# Side-chain edits in a minibinder against a bacterial ABC transporter domain

The target was a bacterial ABC transporter domain-containing protein, of which the sequence studied may represent one domain. The binding site comprised several helices and their adjoining loops, and was faced by two helices of an 86-residue minibinder.

Target sequence: MALLKTVNLRKQFGETRACDGVNFVVNKGEFLSLVGSNGAGKTTLVNLISAHLQPDSGQILFDDRDITFTTVTDRIKAGIVRSFQIVNLFDGLSVFDNVALSIFSRDGKAVQMAALADHDYDVRREAIEVLGEFGLTNKIEVPAGGLAQGERKLLDVAVAYALRPRLLFLDEPTSGVSTHEKAQIMDTVSSVVRRGMVTAVVIEHDMDVVFRYSDRIVMMHEGSFLADGTPDEIRANKGVASILLGAPLAS

Starting binder sequence: MEELLEAFERKMKRLLKEISKRFKKVDDLLKEIFDNKNDDDGGSEDDVKEFEEEFKEFMRMLKFFSVKMGEYKALLEALDEEEKKQ

Predicted structure:
């Protein structure tokens, strides 16, 4: 069942057609990687879906509802969450406070004295539980600005996950970390997201990560899709696999 | 004893009003940061600093409130049990 669809989605910046009539379909429960060179349109597509950009034309459908003109806040309430854009992590807040903020934002506010205290306990308990899933309970009181880069990547996802998304966009969750850490981060992220039954779209450049963790790989080029298939289907397409895995195409 | 409980309740009601006011401010600041898609990374640095300070104070006041409500609830339970036993 399709969770997200775009219909002839277009966005142009000067002469560059960043999205050139994109028809993107994301099915419920998929863990999908969106790949391609810088400038291929990946970030623009995600910005359009998350409402950080407005399309020039076309539609965005979520759960068969047209959300094309809704705000970022409306998209988050509908369950479309992007880790990179929600969280330029609040560096001055602790790890705990960053996660608690997401939960308070998600739940809104109780107005009665006893209900407020019970809700506070529930939020704090859930924040600890989420941080436990991401392996960050030993850093609860640390300001987010004091975290190592790999820990920041995990916190970025944890904050987005705490919003209980239906569709989660992860923007280069392993960028800037060591080769050793990439597998650790993706093992954690993939495990938590799948256990939470969250549909995920991951922008990634590391093809070992992409082929190891993805149910489906979608390749963008110059504002359009060049390939869309399972890892096995992509491997079977020698031309596409050659481009993605670094082998010369002519060979 | 009843006068002490009433004084406690008045203090907690006032604190609840302050917490609610701060939460609304926190919520409004957060919406401005995320809905404002301007060129300065989703908001000015001053707005982010203001939000962080307000959220820290909200969390501090809420924790204080929650602890005090737990103490109050425990006191009421102890008094109720004492009346049943006597």
């Amino acid at each position: 069942m399709a969770l997200l669809k775009t219909v002839n989605l277009r966005k142009q910046f000067g002469e560059t057609r960043a999205c050139d009539g994109v028809n993107f379909v994301v099915n419920k429960g998929e863990f999908l990687s969106l790949v391609g060179s810088n400038g291929a349109g990946k970030t623009t597509l995600v910005n359009l879906i998350s409402a950080h950009l407005q399309p020039d034309s076309g539609q965005i459908l979520f759960d068969d509802r047209d959300i094309t003109f809704t705000t970022v806040t409306d998209r988050i309430k509908a369950g479309i969450v992007r880790s990179f854009q929600i969280v330029n992590l609040f560096d001055g807040l602790s790890v705990f406070d960053n996660v608690a903020l997401s939960i308070f934002s998600r739940d809104g506010k109780a107005v009665q004295m006893a209900a407020l205290a019970d809700h506070d306990y529930d939020v704090r308990r859930e924040a600890i539980e989420v941080l436990g899933e991401f392996g960050l309970t030993n850093k609860i009181e640390v300001p987010a600005g004091g975290l190592a880069q790999g820990e920041r990547k995990l916190l970025d996802v944890a904050v987005a996950y705490a919003l209980r998304p239906r569709l989660l966009f992860l923007d280069e969750p392993t960028s800037g970390v060591s080769t050793h850490e990439k597998a650790q981060i993706m093992d954690t992220v993939s495990s938590v997201v799948r256990r939470g039954m969250v549909t995920a779209v991951v922008i990634e450049h590391d093809m070992d990560v992409v082929f190891r963790y993805s149910d489906r790989i979608v390749m963008m080029h110059e504002g359009s899709f060049l390939a869309d298939g399972t890892p096995d289907e992509i491997r079977a397409n020698k031309g596409v696999a050659s481009i993605l895995l670094g082998a010369p195409l002519a060979s | 004893m009843e006068e002490l409980l009433e004084a406690f309740e008045r203090k907690m009601k006032r604190l609840l009003k302050e917490i609610s006011k701060r939460f609304k401010k926190v919520d409004d600041l957060l919406k401005e940061i995320f809905d404002n898609k301007n060129d300065d990374d989703g908001g000015s640095e001053d707005d982010v600093k203001e939000f962080e300070e307000e959220f820290k104070e909200f969390m501090r006041m809420l924790k204080f409130f929650s602890v005090k409500m737990g103490e109050y609830k425990a006191l009421l339970e102890a008094l109720d049990e004492e009346e049943k036993k006597q």

All structures and outcomes were computed, and none was measured experimentally. Each variant was built from, and compared with, the best design so far, termed the working design. All edits were in the binder.

## Met59Arg

Predicted affinity fell with Met59Arg, and the starting design was kept. On binder helix 2, Met59 had rested against target Phe104, its backbone hydrogen-bonded to target Arg124. The variant yielded no reliable model of the complex, so the arginine's contacts were unknown.

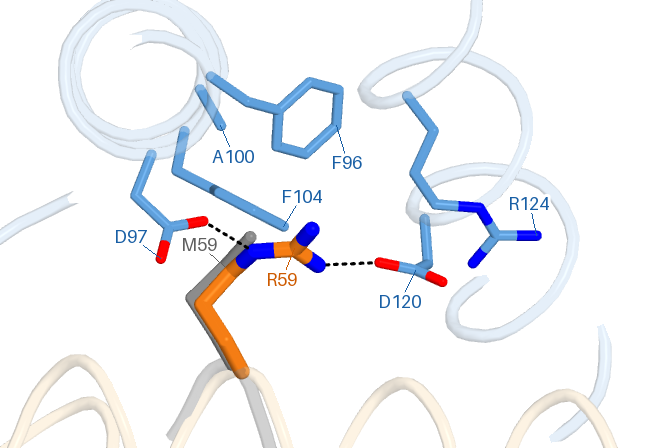
Met59Arg near target Asp97, Phe104, Asp120 and Arg124, with the old side chain gray, the new one orange and target residues blue. These views use one predicted model apiece and draw its polar contacts as dashes; the description keeps to bonds found in a majority of the models.

## Phe51Met and Glu52Lys

When Phe51Met and Glu52Lys were introduced, predicted binding declined, and neither was kept. In helix 2, Phe51 had lain against target Phe90 and Leu101, while Glu52 contacted target Phe90, Gly92 and Leu93 and hydrogen-bonded to the Gly92 backbone. The variant could not be placed confidently; losing the ring, reversing the charge or both may have been responsible.

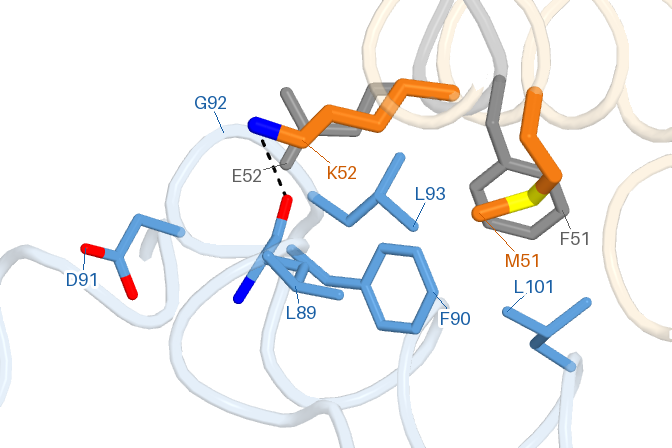
Phe51Met and Glu52Lys beside target Phe90, Gly92, Leu93 and Leu101.

## Phe23Lys and Phe34Trp

Modelled together, Phe23Lys and Phe34Trp appeared to enhance binding, and both entered the working design. On helix 1, Phe34 had only grazed target Val72, Gln85 and Val87, whereas the larger tryptophan packed against target Thr73 and Ile76. Lys23 gave up the phenylalanine's contact with target Lys109 and merely brushed target Phe104 and Gly108. Binder Lys13, Lys31 and Ile33 also gained contacts with target Met113, Thr73 and Phe90, respectively. Fuller packing by tryptophan was a plausible cause, although neither edit was tested alone.

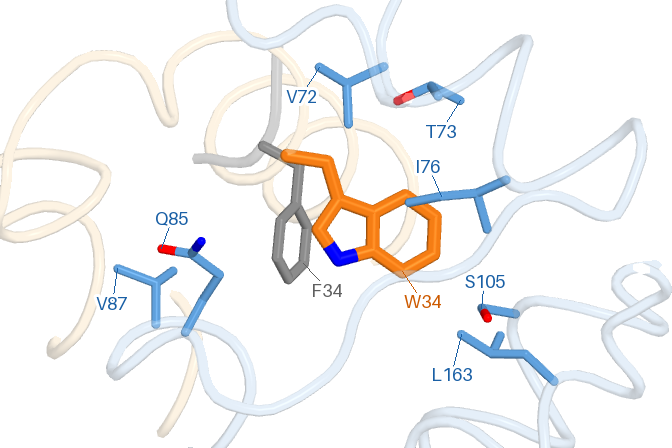
Phe34Trp among target Val72, Thr73, Ile76, Val87 and Leu163.

## Leu16Ala

The Leu16Ala variant was predicted to outperform the working design and replaced it. Leu16, on helix 1, had contacted target Met113 and Leu116; alanine kept only Met113, while binder Lys23 gained a hydrogen bond to the backbone of target Phe104. The smaller side chain may have let the helix settle more favorably.

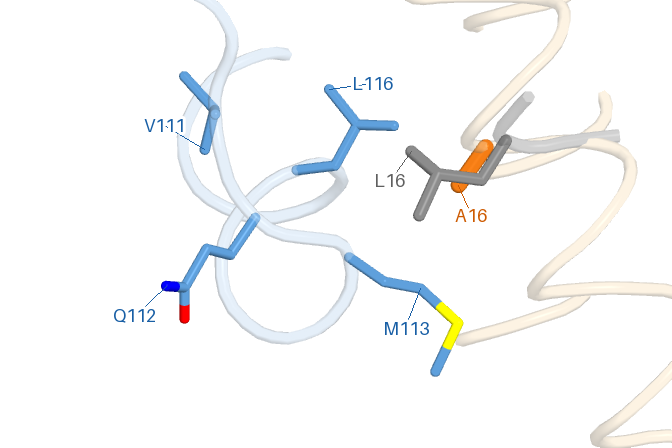
Leu16Ala facing target Met113 and Leu116.

## Lys13Arg

With Lys13Arg, the predicted result was essentially no change in binding, and lysine was retained. Both long, basic side chains reached from helix 1 to target Met113, suggesting that they served equally there. A new contact between binder Lys37 and target Ile86 brought no evident benefit.

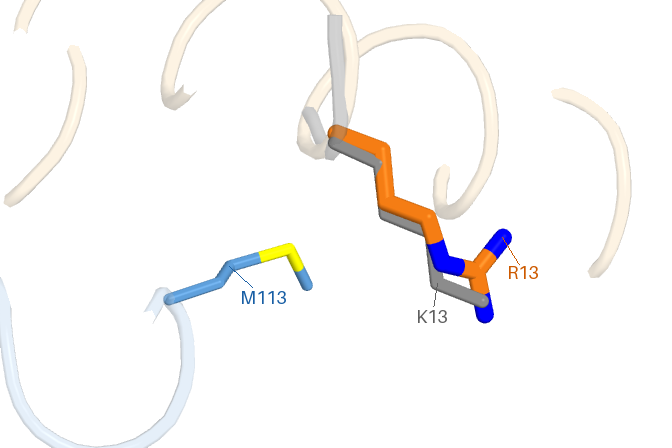
Lys13Arg next to target Met113.

## Val48Leu and Phe65Thr

In the variant carrying Val48Leu and Phe65Thr, the modelled interaction was weakened, and both edits were dropped. Leucine made only glancing contact with target Phe90, against which valine had packed. Further along helix 2, Phe65 had covered target Met113 and Leu116, but the small, polar threonine reached only Leu116. Poorer nonpolar packing at either position may have outweighed contacts gained elsewhere, including that of binder Met12 with target Met113.

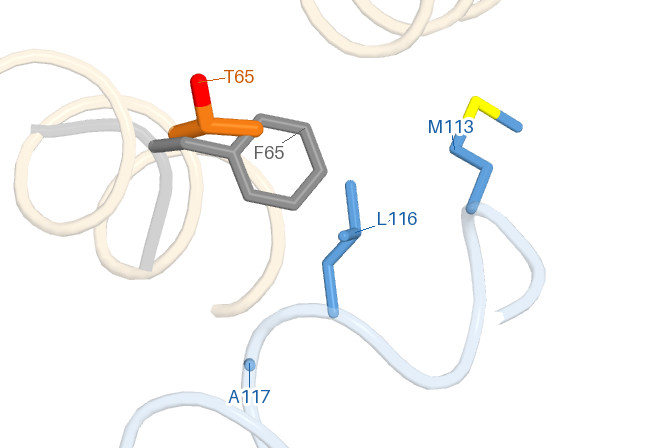
Phe65Thr opposite target Met113, Leu116 and Ala117.

## Asp35Asn and Met59Lys

Predicted affinity diminished sharply with Asp35Asn and Met59Lys, and the pair was discarded. Asp35, on helix 1, had hydrogen-bonded to target Thr73 and the Val72 backbone; neutral asparagine retained only the bonds to Thr73. Lys59 formed a salt bridge with target Asp97 but lost methionine's contacts with target Phe104 and Arg124. Binder Trp34 also left target Thr73, and binder Lys31 approached the like-charged target Lys77. The new salt bridge apparently could not offset these changes.

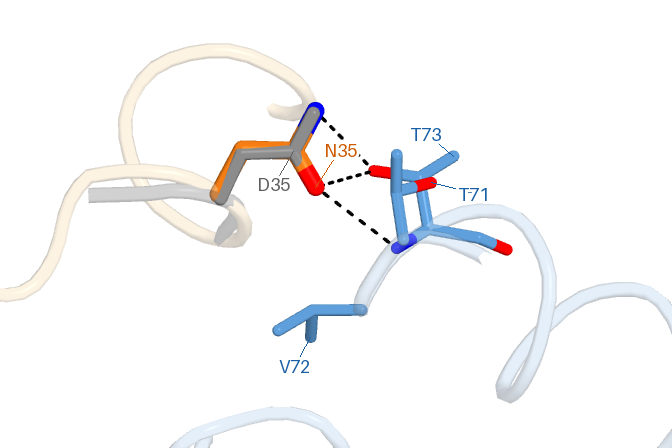
Asp35Asn beside target Thr71, Val72 and Thr73.

## Met59Arg and Met69Asp

When Met59Arg and Met69Asp were introduced together, predicted binding improved, and both were carried forward. Arg59 packed against target Phe96 and Phe104 and formed salt bridges with target Asp97 and Asp120, despite the nearby positive charge of target Arg124. Its long chain and broad guanidinium group seemed suited to this mixed aromatic and acidic surface. Later in helix 2, Asp69 rested on target Ala117, which methionine had by then scarcely reached.

Met59Arg alone had lowered predicted binding in the starting design. Its value therefore probably depended on Asp69 or the intervening helix 1 edits, unless Asp69 itself supplied the gain.

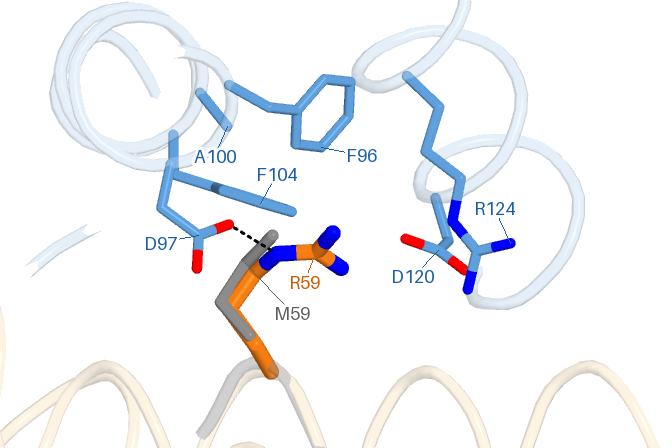
Met59Arg among target Phe96, Asp97, Phe104, Asp120 and Arg124.

## Lys31Glu and Phe51Tyr

In the model, Lys31Glu with Phe51Tyr greatly impaired binding, so neither was adopted. The shorter, acidic Glu31 largely lost lysine's contact with target Thr73. Tyr51 still met target Phe90 and Leu101, but the binder shifted on the target. A hydroxyl may have been unwelcome in this nonpolar patch, although the charge reversal could also have contributed.

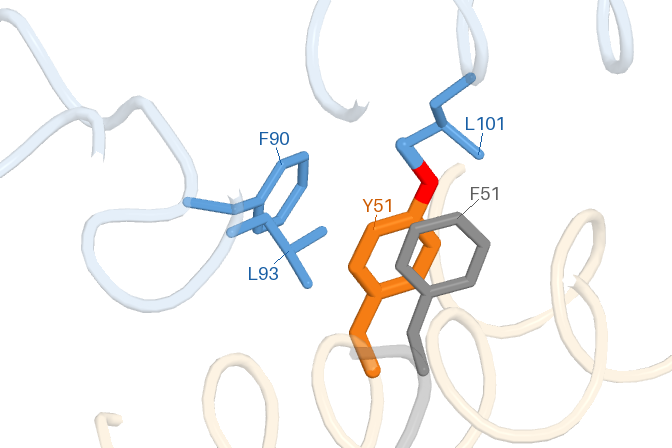
Phe51Tyr against target Phe90, Leu93 and Leu101.

## Phe58Leu and Phe65Met

The variant with Phe58Leu and Phe65Met was predicted to perform far worse than the working design and was set aside. On helix 2, Phe58 had packed against target Phe104, and Phe65 against target Met113, Leu116 and Ala117. No dependable binding arrangement emerged. Both replacements were nonpolar, suggesting that ring shape or size mattered in at least one position.

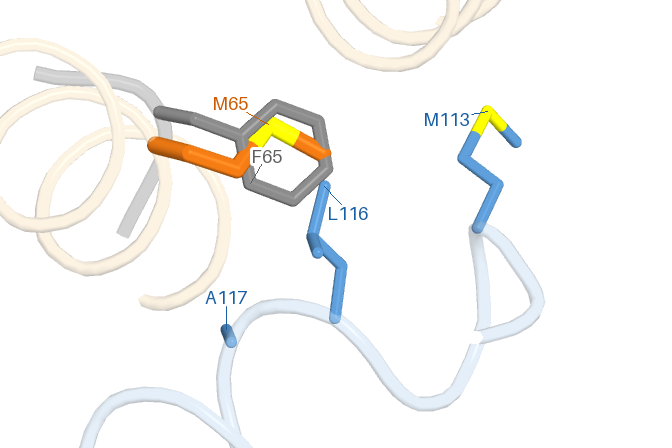
Phe65Met near target Met113, Leu116 and Ala117, with the variant superposed on the earlier design's pose.

## Ser44Tyr and Phe51Tyr

Had the binder taken on Ser44Tyr and Phe51Tyr, the predicted result would have been a large loss of binding; it remained unchanged. Ser44, on helix 2, had no stable target contact, whereas Phe51 sat against target Phe90 and Leu101. The variant's placement was uncertain. Suspicion again fell on Tyr51, though the added bulk at position 44 could not be excluded.

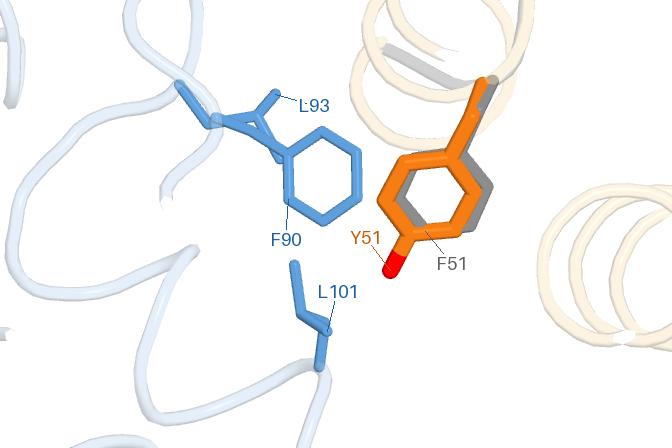
Phe51Tyr near target Phe90, Leu93 and Leu101, with the variant overlaid on the earlier design's pose.

## Lys56His

In the Lys56His variant, the computed interaction was greatly weakened, and lysine stayed. Lys56 had extended from helix 2 across target Leu93 to hydrogen-bond with the backbone of target Gly92. No trustworthy complex was obtained with histidine, which, being shorter and mostly uncharged, probably could not reproduce that arrangement.

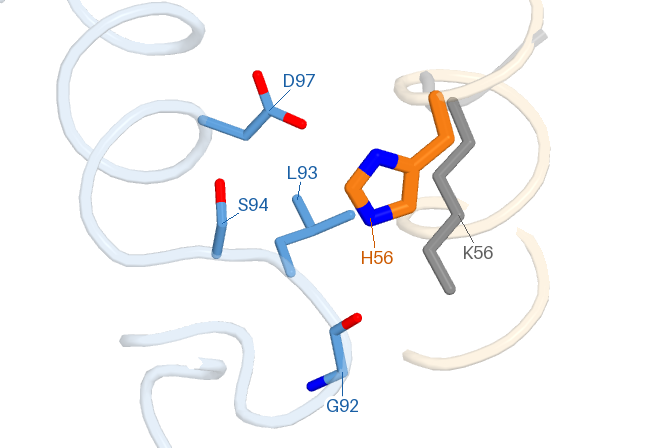
Lys56His near target Gly92, Leu93 and Asp97, with the variant laid onto the earlier design's pose.

## Met12Leu and Trp34Arg

Predicted affinity decreased with Met12Leu and Trp34Arg, and neither was retained. On helix 1, Leu12 packed against target Met113, which methionine had only skimmed. However, Arg34 abandoned tryptophan's contacts with target Thr73, Ile76 and Leu163 and just reached target Val87. Binder Lys23, Lys31 and Ile33 also lost contacts. Replacing a broad ring with a flexible, charged chain on this largely nonpolar surface was the likelier cause.

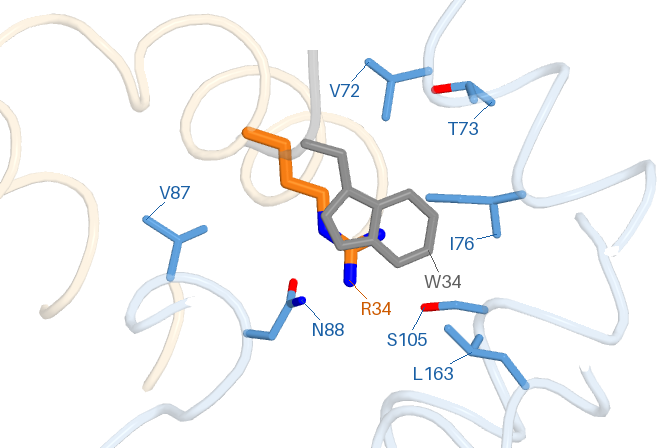
Trp34Arg among target Thr73, Ile76, Val87 and Leu163.

## Ala16Arg and Lys37Glu

When Ala16Arg and Lys37Glu were introduced, modelled binding declined, and both were rejected. Arg16 still contacted target Met113, but binder Lys13 and Phe65 no longer did, possibly through crowding, consistent with the earlier preference for alanine over leucine. In the binder's loop, Glu37 exchanged lysine's packing against target Asn88 for a hydrogen bond to the target Ile86 backbone. The two effects could not be separated.

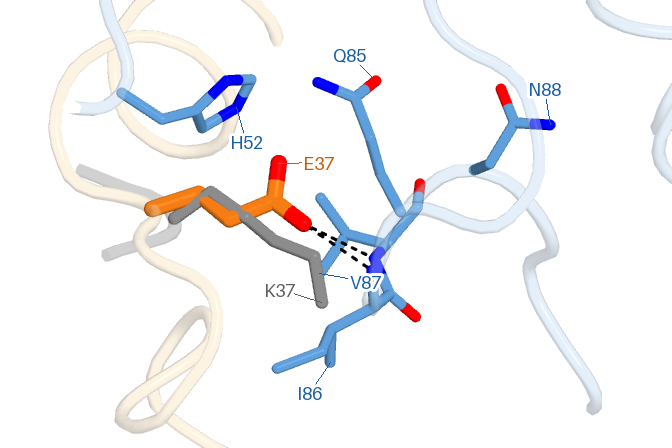
Lys37Glu beside target Gln85, Ile86 and Asn88.

## Phe51Lys and Lys63Arg

Modelling Phe51Lys with Lys63Arg indicated severely impaired binding, and the working design stood. The variant had no convincing position on the target. Lys63, on helix 2, had made only marginal contact with target Asp120 and Arg124, so the more probable cause was placing a charge where Phe51 had met target Phe90 and Leu101.

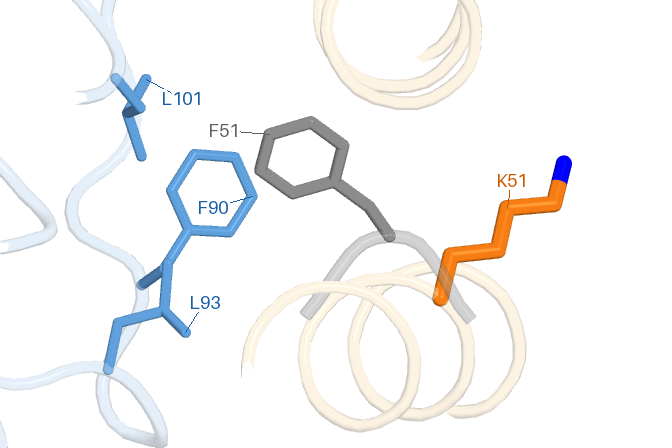
Phe51Lys near target Phe90, Leu93 and Leu101, with the variant superposed on the earlier design's pose.

## The resulting design and the target's preferences

The best design carried Leu16Ala, Phe23Lys, Phe34Trp, Met59Arg and Met69Asp. Its interface was modelled confidently, and its predicted binding was far better than that of the starting design.

Final binder sequence: MEELLEAFERKMKRLAKEISKRKKKVDDLLKEIWDNKNDDDGGSEDDVKEFEEEFKEFRRMLKFFSVKDGEYKALLEALDEEEKKQ

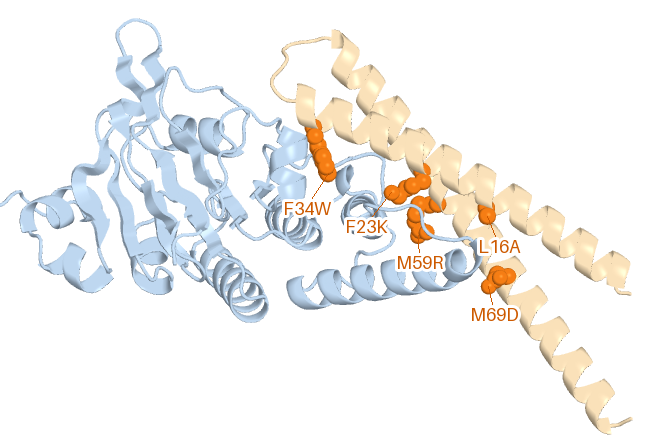
The final complex, with the target pale blue, the binder pale orange and side chains differing from the start as orange spheres.

The predictions favored an interface carried by aromatic binder residues: Trp34 against target Thr73, Ile76 and Leu163, Phe51 against target Phe90 and Leu101, Phe58 against target Phe104, and Phe65 against target Met113, Leu116 and Ala117. Binder Phe55 and Leu62, never varied, extended this packing. Beside target Met113, binder position 16 did best with a small side chain, while position 13 accepted lysine or arginine.

Among polar contacts, the favored design paired binder Asp35 with target Val72 and Thr73, Glu52 and Lys56 with the target Gly92 backbone, and Lys23 with target Asp107 and the Phe104 backbone. Binder Arg59 bridged target Asp97 and Asp120, but was favored only alongside Asp69 and the helix 1 edits.

The predictions argued most directly against histidine at binder position 56 and a return to leucine at 16. With less certainty, because the edits came in pairs, they also disfavored reversing the charge at 31, 37 or 52, adding charge at 34 or 51, placing a hydroxyl on the ring at 51, and removing the rings at 51, 58 or 65.